Client: My target is a DUF1036 domain-containing protein from Arenimonas, and I have a 66-residue minibinder for it. Where does the binder sit?

Target: MKHMTTRAALAALVLAVAPAAVGQDWEDEWEEEATANQPSTIQLKVCNRSSHDALVAVSYIPVGEKRFYNRGWFRVDAGDCNNIVETINSNFYFYADADGSDLYWGGSHTLCVEYPGPYNFYSTNANTCGSGQETRGFQPASMDEYGTFTWNLDP

Starting binder: EEEETVIASAKFDRKNKKLVSAYLYDEDGNLIPAPAPEVEYDEEKKKYIVKFYDLDGELSLEFEFQ

The two are predicted to dock like this:
Amino acid sequence: MKHMTTRAALAALVLAVAPAAVGQDWEDEWEEEATANQPSTIQLKVCNRSSHDALVAVSYIPVGEKRFYNRGWFRVDAGDCNNIVETINSNFYFYADADGSDLYWGGSHTLCVEYPGPYNFYSTNANTCGSGQETRGFQPASMDEYGTFTWNLDP
Amino acid sequence: EEEETVIASAKFDRKNKKLVSAYLYDEDGNLIPAPAPEVEYDEEKKKYIVKFYDLDGELSLEFEFQ
Repeated sequence: MKHMTTRAALAALVLAVAPAAVGQDWEDEWEEEATANQPSTIQLKVCNRSSHDALVAVSYIPVGEKRFYNRGWFRVDAGDCNNIVETINSNFYFYADADGSDLYWGGSHTLCVEYPGPYNFYSTNANTCGSGQETRGFQPASMDEYGTFTWNLDP
Repeated sequence: EEEETVIASAKFDRKNKKLVSAYLYDEDGNLIPAPAPEVEYDEEKKKYIVKFYDLDGELSLEFEFQ
């Protein structure tokens, strides 16, 4: 007899909702996740929302250092997110090539890279790239507090 | 009116020397609505010049990308 039992089953659903309403107290428990882990750095993260694998270059000040450091290339597969580096400086720069194509994501901040890399070198006061380097336009980014900064690569 | 803090970003096709898409963000990271930008490639400088206009058709911002 299936029809008469359906109403009893729906009443059981109401019972599950009723206990949830009692669980809504006025305690400040909702901030537990925000206060359980106080970040002490800015974690730089890239989320690739495109159909291409991405080759990412970054310019940042490493934790405990005072000079910009330039690194490439970090692979972020299509559809993936990866943590790449950490900094305590509020300013940093990103660039990405869409691997296997001539497409790229960038901005108006010109920096030196080495392609195909890998590369890592500290920035200097020089206006021009060194031998074996070339320029790319990087996207400037900033974050005024510690936590995670996510750079999204969109189609 | 005078510019606010604006972050310009773009996606380019290096082979065809053309803009694929462009983005304006405020300092909070929100997308700022804008008309489609005009773009040209300066062969001598090896740079893109991207011009954003306001809704009245006045040049609002101009950026050089590489």

Consultant: Its second strand pairs with the target's backbone along D102 to G106, while binder Y23 reaches the target's C-terminal D154 and P155. All structures and outcomes here come from comparing computed models, not from measurements. Each candidate is judged against the working design, which changes only when a candidate improves on it.

Client: Is binding impaired by K11G?

Consultant: Yes, severely, the prediction says. K11, on the binder's second strand, rests against target L103 and W105; with glycine, no reliable complex emerges. Glycine probably costs both that hydrocarbon contact and some strand stability.

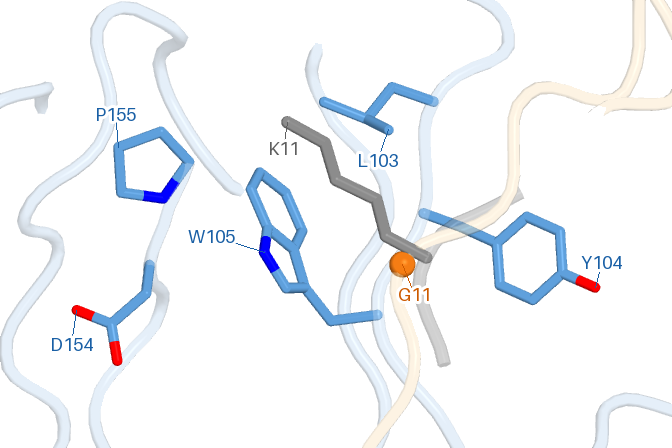
K11G beside target L103 and W105, with the old side chain gray, the new residue orange and the target's residues blue. Each close-up shows one of several predicted models, with close polar atoms joined by dashes; some don't hold up in repeat predictions, and the text doesn't count them.

Client: Does the F12I candidate bind less well than the working design?

Consultant: No, it is predicted to bind far better, and becomes the working design. Both residues touch target Y104 and hydrogen-bond to its backbone, while binder Y25 gains a contact with target N152. Isoleucine's branched side chain may suit the strand better, though the contacts hardly explain so large a gain.

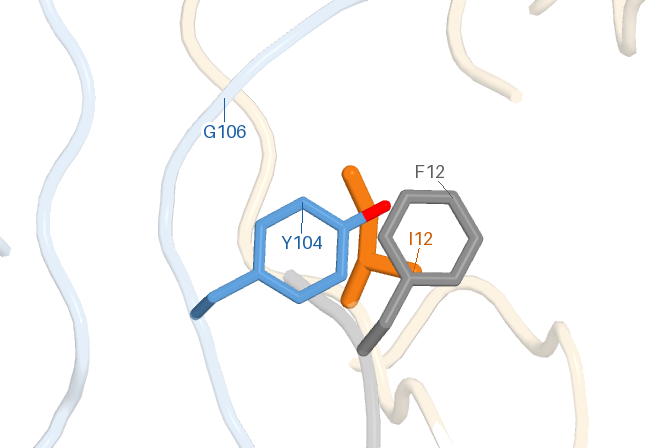
F12I with target Y104 and G106.

Client: Is D13Q worth pursuing for binding?

Consultant: No, its modelled binding is far worse. Binder D13 lies against target L103, and the glutamine version finds no dependable placement. Losing the negative charge may matter, although a contact with leucine doesn't show why.

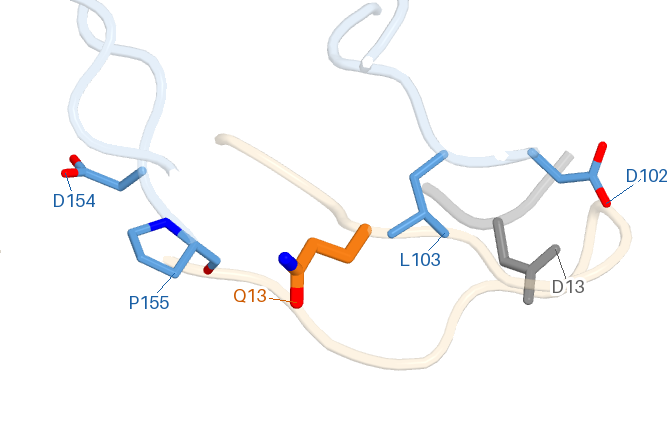
D13Q, overlaid on the earlier pose, near target D102 and L103.

Client: Choose one label for R14M+Y23I: beneficial, detrimental, or neutral.

Consultant: Strongly detrimental, as computed. Binder R14, in a loop, hydrogen-bonds to target Y95, forms a salt bridge with D97 and leans on Y104. Binder Y23 touches target D154 and hydrogen-bonds to the P155 backbone. Neither new side chain offers that polar chemistry, and the docking becomes uncertain, but the two effects can't be separated.

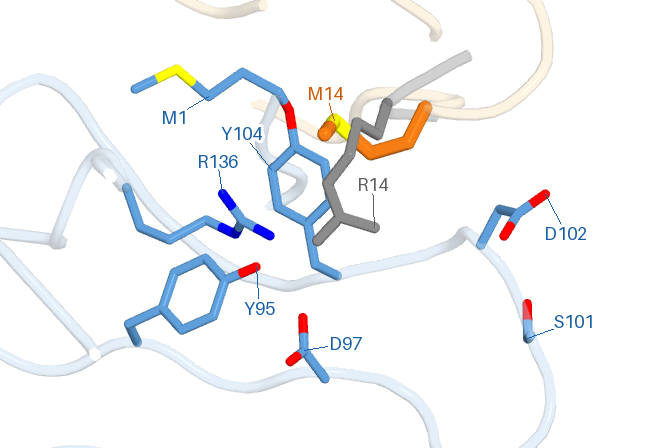
R14M among target Y95, D97 and Y104.

Client: If F63M+Q66E were adopted, would it be worth keeping?

Consultant: No, predicted binding declines sharply, with no clear pose left. F63, on the binder's sixth strand, contacts target G107 and Q139, and binder Q66 hydrogen-bonds to target T110 beside S108 and G137. The lost ring, the added charge or both could be responsible.

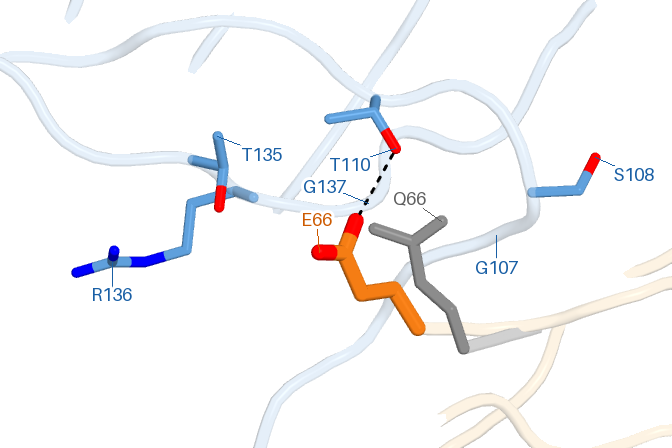
Q66E near target S108, T110 and G137.

Client: Does E58N+F65I impair binding?

Consultant: Yes, a large loss is expected. The binder's loop residue E58 has no consistent target partner, whereas its F65 sits against target G107. The candidate can't be placed reliably. Altered packing is one possible cause, an indirect effect through the loop another.

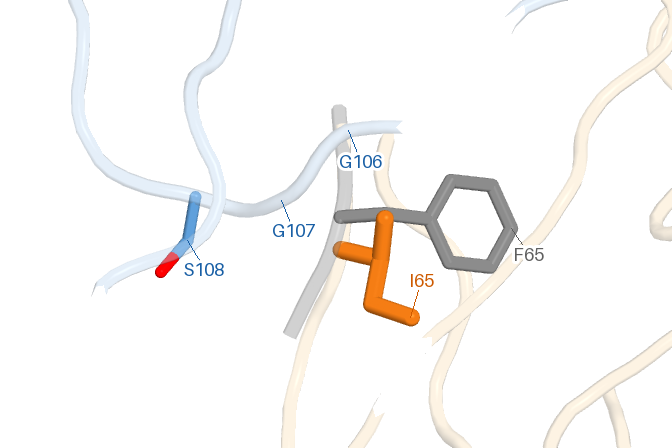
F65I alongside target G106, G107 and S108.

Client: Does the R14A candidate bind less well than the working design?

Consultant: Yes, far less well in the prediction, which settles on no pose. Alanine cannot reach target Y95, D97 and Y104 as arginine does. Since this edit comes alone, it suggests that the side chain matters beyond the backbone bond to target D102.

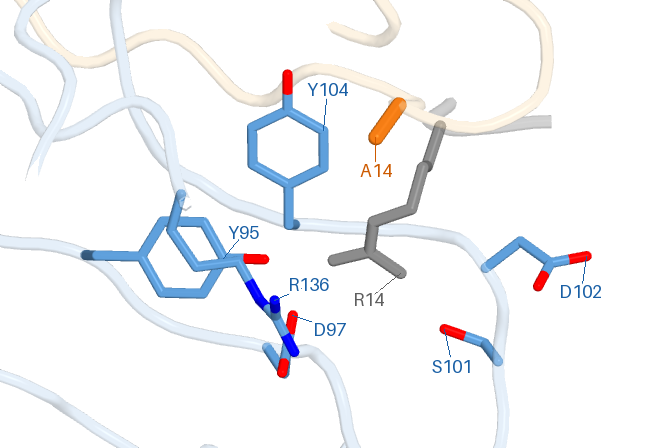
R14A, overlaid on the earlier pose, with target Y95, D97 and Y104.

Client: Is E64P worth pursuing?

Consultant: No, computed binding is much worse. Binder E64 hydrogen-bonds with target S108, including backbone to backbone, and with proline the complex is ill-defined. Proline lacks an amide hydrogen and fits strands poorly, so it plausibly disrupts that pairing.

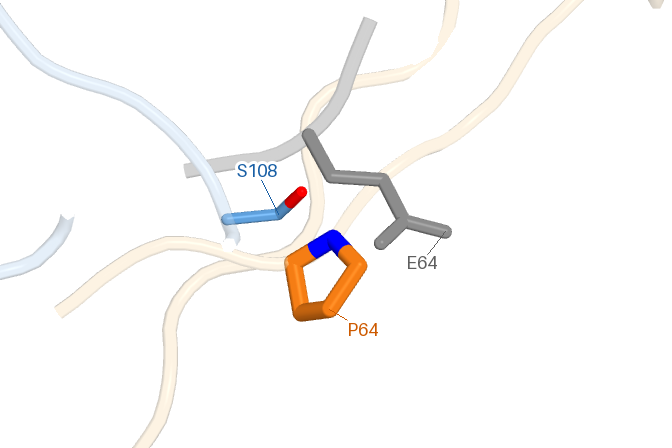
E64P next to target S108.

Client: Would you call D13H beneficial, detrimental, or neutral?

Consultant: Detrimental, by a wide predicted margin. Aspartate's contact with target L103 gives way to an uncertain arrangement. Histidine, like glutamine, is larger and lacks the negative charge, which may be the shared problem.

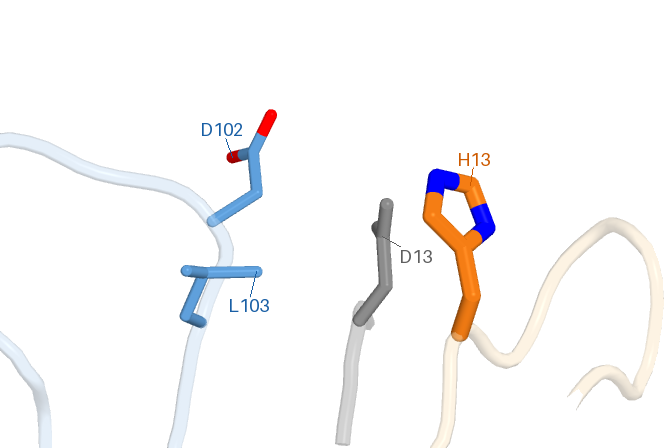
D13H, overlaid on the earlier pose, beside target D102 and L103.

Client: Would F63L be worth keeping for binding?

Consultant: No, modelled binding falls steeply and the binder has no trustworthy position. Leucine is still hydrophobic, so phenylalanine's size or flat ring probably matters, either against target G107 and Q139 or within the binder's own fold.

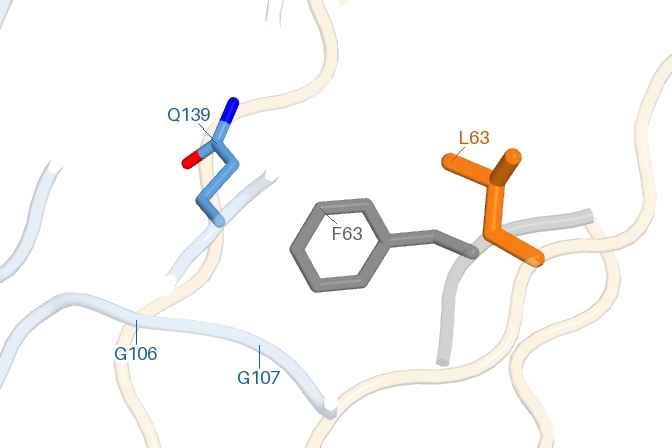
F63L, overlaid on the earlier pose, near target G107 and Q139.

Client: Is binding impaired by I7T+V20L?

Consultant: Yes, heavily, by prediction. The binder's loop residue I7 meets target F149, while V20 on its third strand only grazes target L103. No convincing complex remains. Threonine reduces hydrophobic surface and leucine favors strands less than valine, so either could contribute.

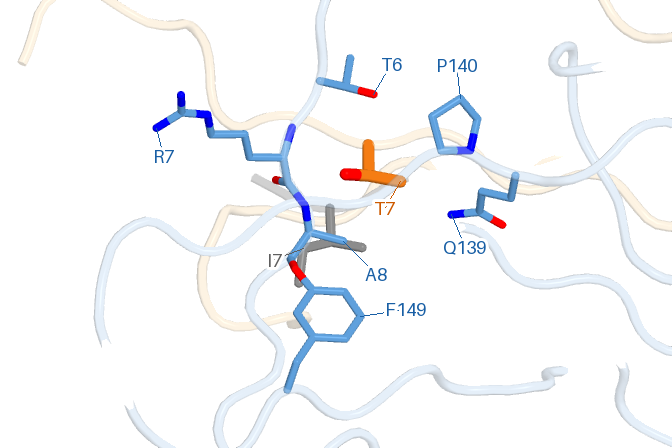
I7T with target Q139, P140 and F149.

Client: Does the D13Y candidate bind less well than the working design?

Consultant: Yes, it is predicted to be far weaker. A ring might seem a better partner than aspartate for target L103, yet the docking is unresolved. Three chemically different replacements have now lost, all lacking the acidic group.

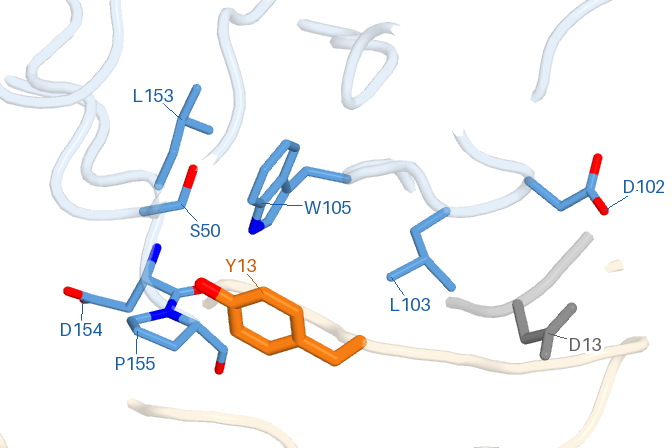
D13Y, overlaid on the earlier pose, among target D102, L103 and W105.

Client: Is K11L worth pursuing for binding?

Consultant: Yes, predicted binding is better, and K11L joins F12I in the working design. Leucine keeps lysine's contacts with target L103 and W105 and adds Y104 and P155, so a nonpolar side chain seems to suit this patch. The pose also shifts: binder E2 meets target M143 and E145, while binder I7 leaves target F149 and binder A10 loses its backbone bond to target G106.

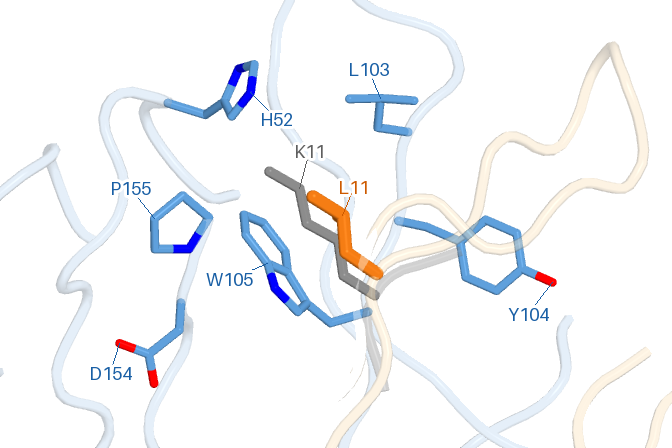
K11L with target L103, Y104, W105 and P155.

Client: Which label fits V20I: beneficial, detrimental, or neutral?

Consultant: Detrimental, as modelled. Both side chains merely brush target L103, but the pose moves, restoring those contacts of binder I7 and A10 and pulling binder E2 from target M143 and E145. The local contact doesn't explain the decline. Valine stays.

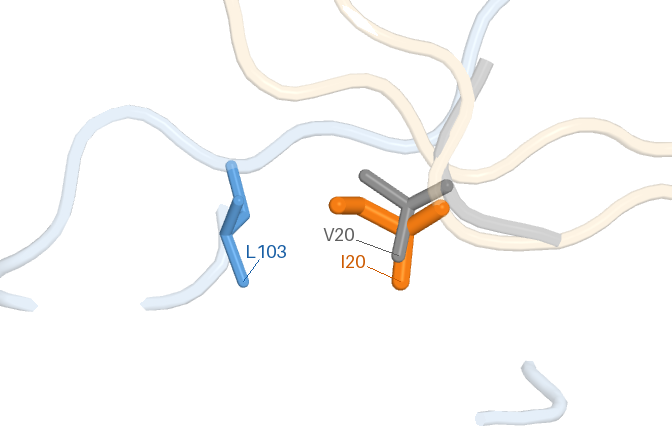
V20I beside target L103.

Client: If I12R+F65Y were adopted, would it be worth keeping?

Consultant: No, expected binding drops greatly, and no pose is dependable. Arginine brings a long, charged chain where binder I12 meets target Y104, and tyrosine adds a hydroxyl where binder F65 meets target G107. Either spot may dislike the polarity.

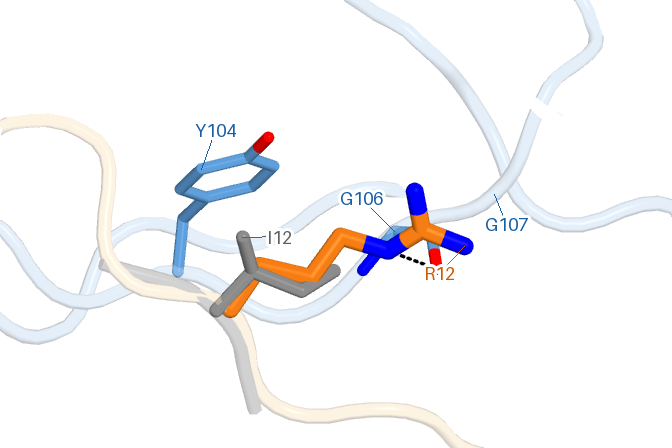
I12R near target Y104, G106 and G107.

Client: Is binding impaired by D13E?

Consultant: No, it's about the same in the prediction, so D13 stays. Glutamate still touches target L103, despite nearing the like-charged D102. As the pose shifts, binder I7 regains target F149, the backbone of binder K15 bonds to target D102, and binder E2 leaves target M143 and E145. This supports a need for negative charge, though the other replacements predate K11L.

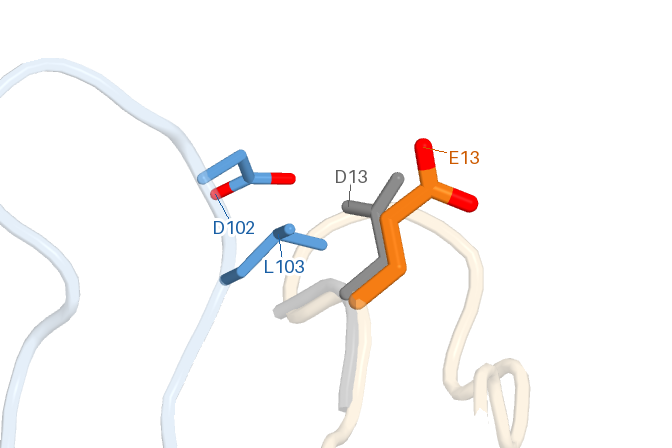
D13E with target D102 and L103.

Client: Does the E2H+F65V candidate bind less well than the working design?

Consultant: No, it is modelled to bind better, and both edits are carried forward. On the binder's first strand, E2 sits near the like charge of target E145; histidine instead hydrogen-bonds to it and to the backbone of target R7. Binder V65 touches target G106 rather than G107, whose backbone now pairs with binder Q66. Binder R14 loses its salt bridge to target D97 but gains contact with D102. Relieved repulsion and better backbone pairing may both help; neither edit is isolated.

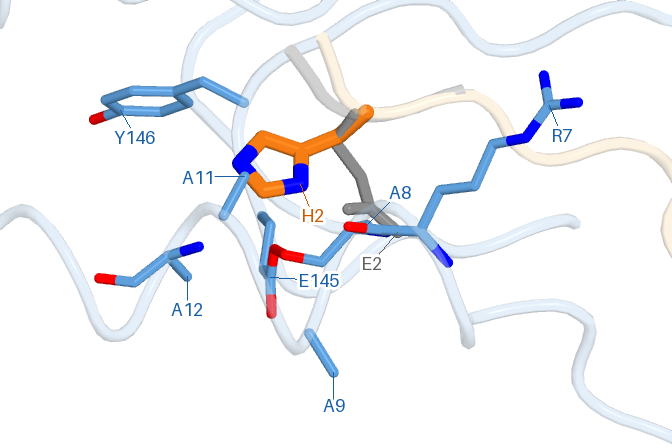
E2H near target R7 and E145.

Client: Is H2A+R14L worth pursuing?

Consultant: No, predicted binding is far worse, with no secure placement. Alanine cannot supply histidine's side-chain bonds to target R7 and E145, and leucine cannot supply arginine's to target Y95. The earlier R14A result makes position 14 a suspect, without settling it.

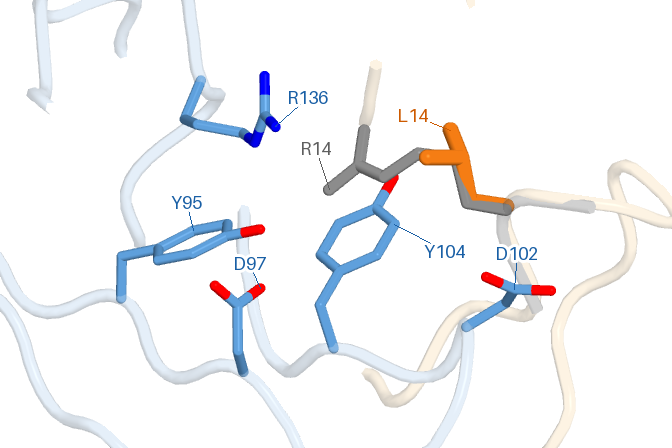
R14L among target Y95, D102, Y104 and R136.

Client: Which design comes out best overall?

Consultant: The one carrying E2H+K11L+F12I+F65V. It is predicted to bind far better than the start, with a confidently modelled interface.

Final binder: EHEETVIASALIDRKNKKLVSAYLYDEDGNLIPAPAPEVEYDEEKKKYIVKFYDLDGELSLEFEVQ

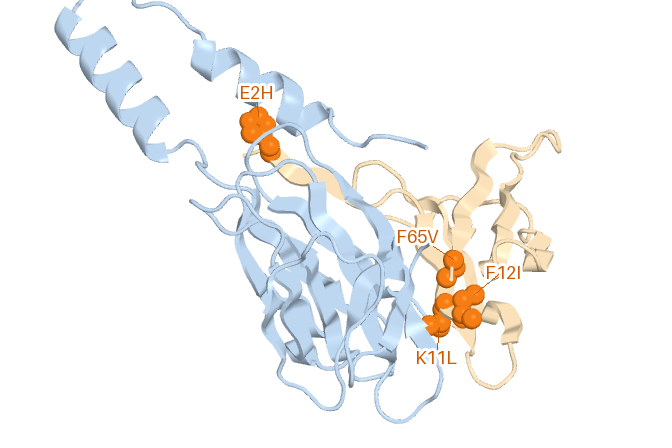
The whole final complex, with the target pale blue, the binder pale orange and side chains that differ from the start as orange spheres.

Client: So what does this target want from a binder?

Consultant: The predictions favor backbone pairing in three places: binder 12 and 14 with target Y104 and D102, binder 64 and 66 with target S108 and G107, and binder 2, 4 and 6 with target T148 and T150.

On the binder, they favor leucine at 11 against the target's L103 and W105 patch, isoleucine at 12, an acidic residue at 13, arginine at 14 reaching target Y95, and phenylalanine at 63. Histidine at 2, facing target E145, and valine at 65 are favored as a pair.

They argue against glycine at 11, proline at 64, removing the charge at 13, trimming R14, and even the mild-looking F63L and V20I.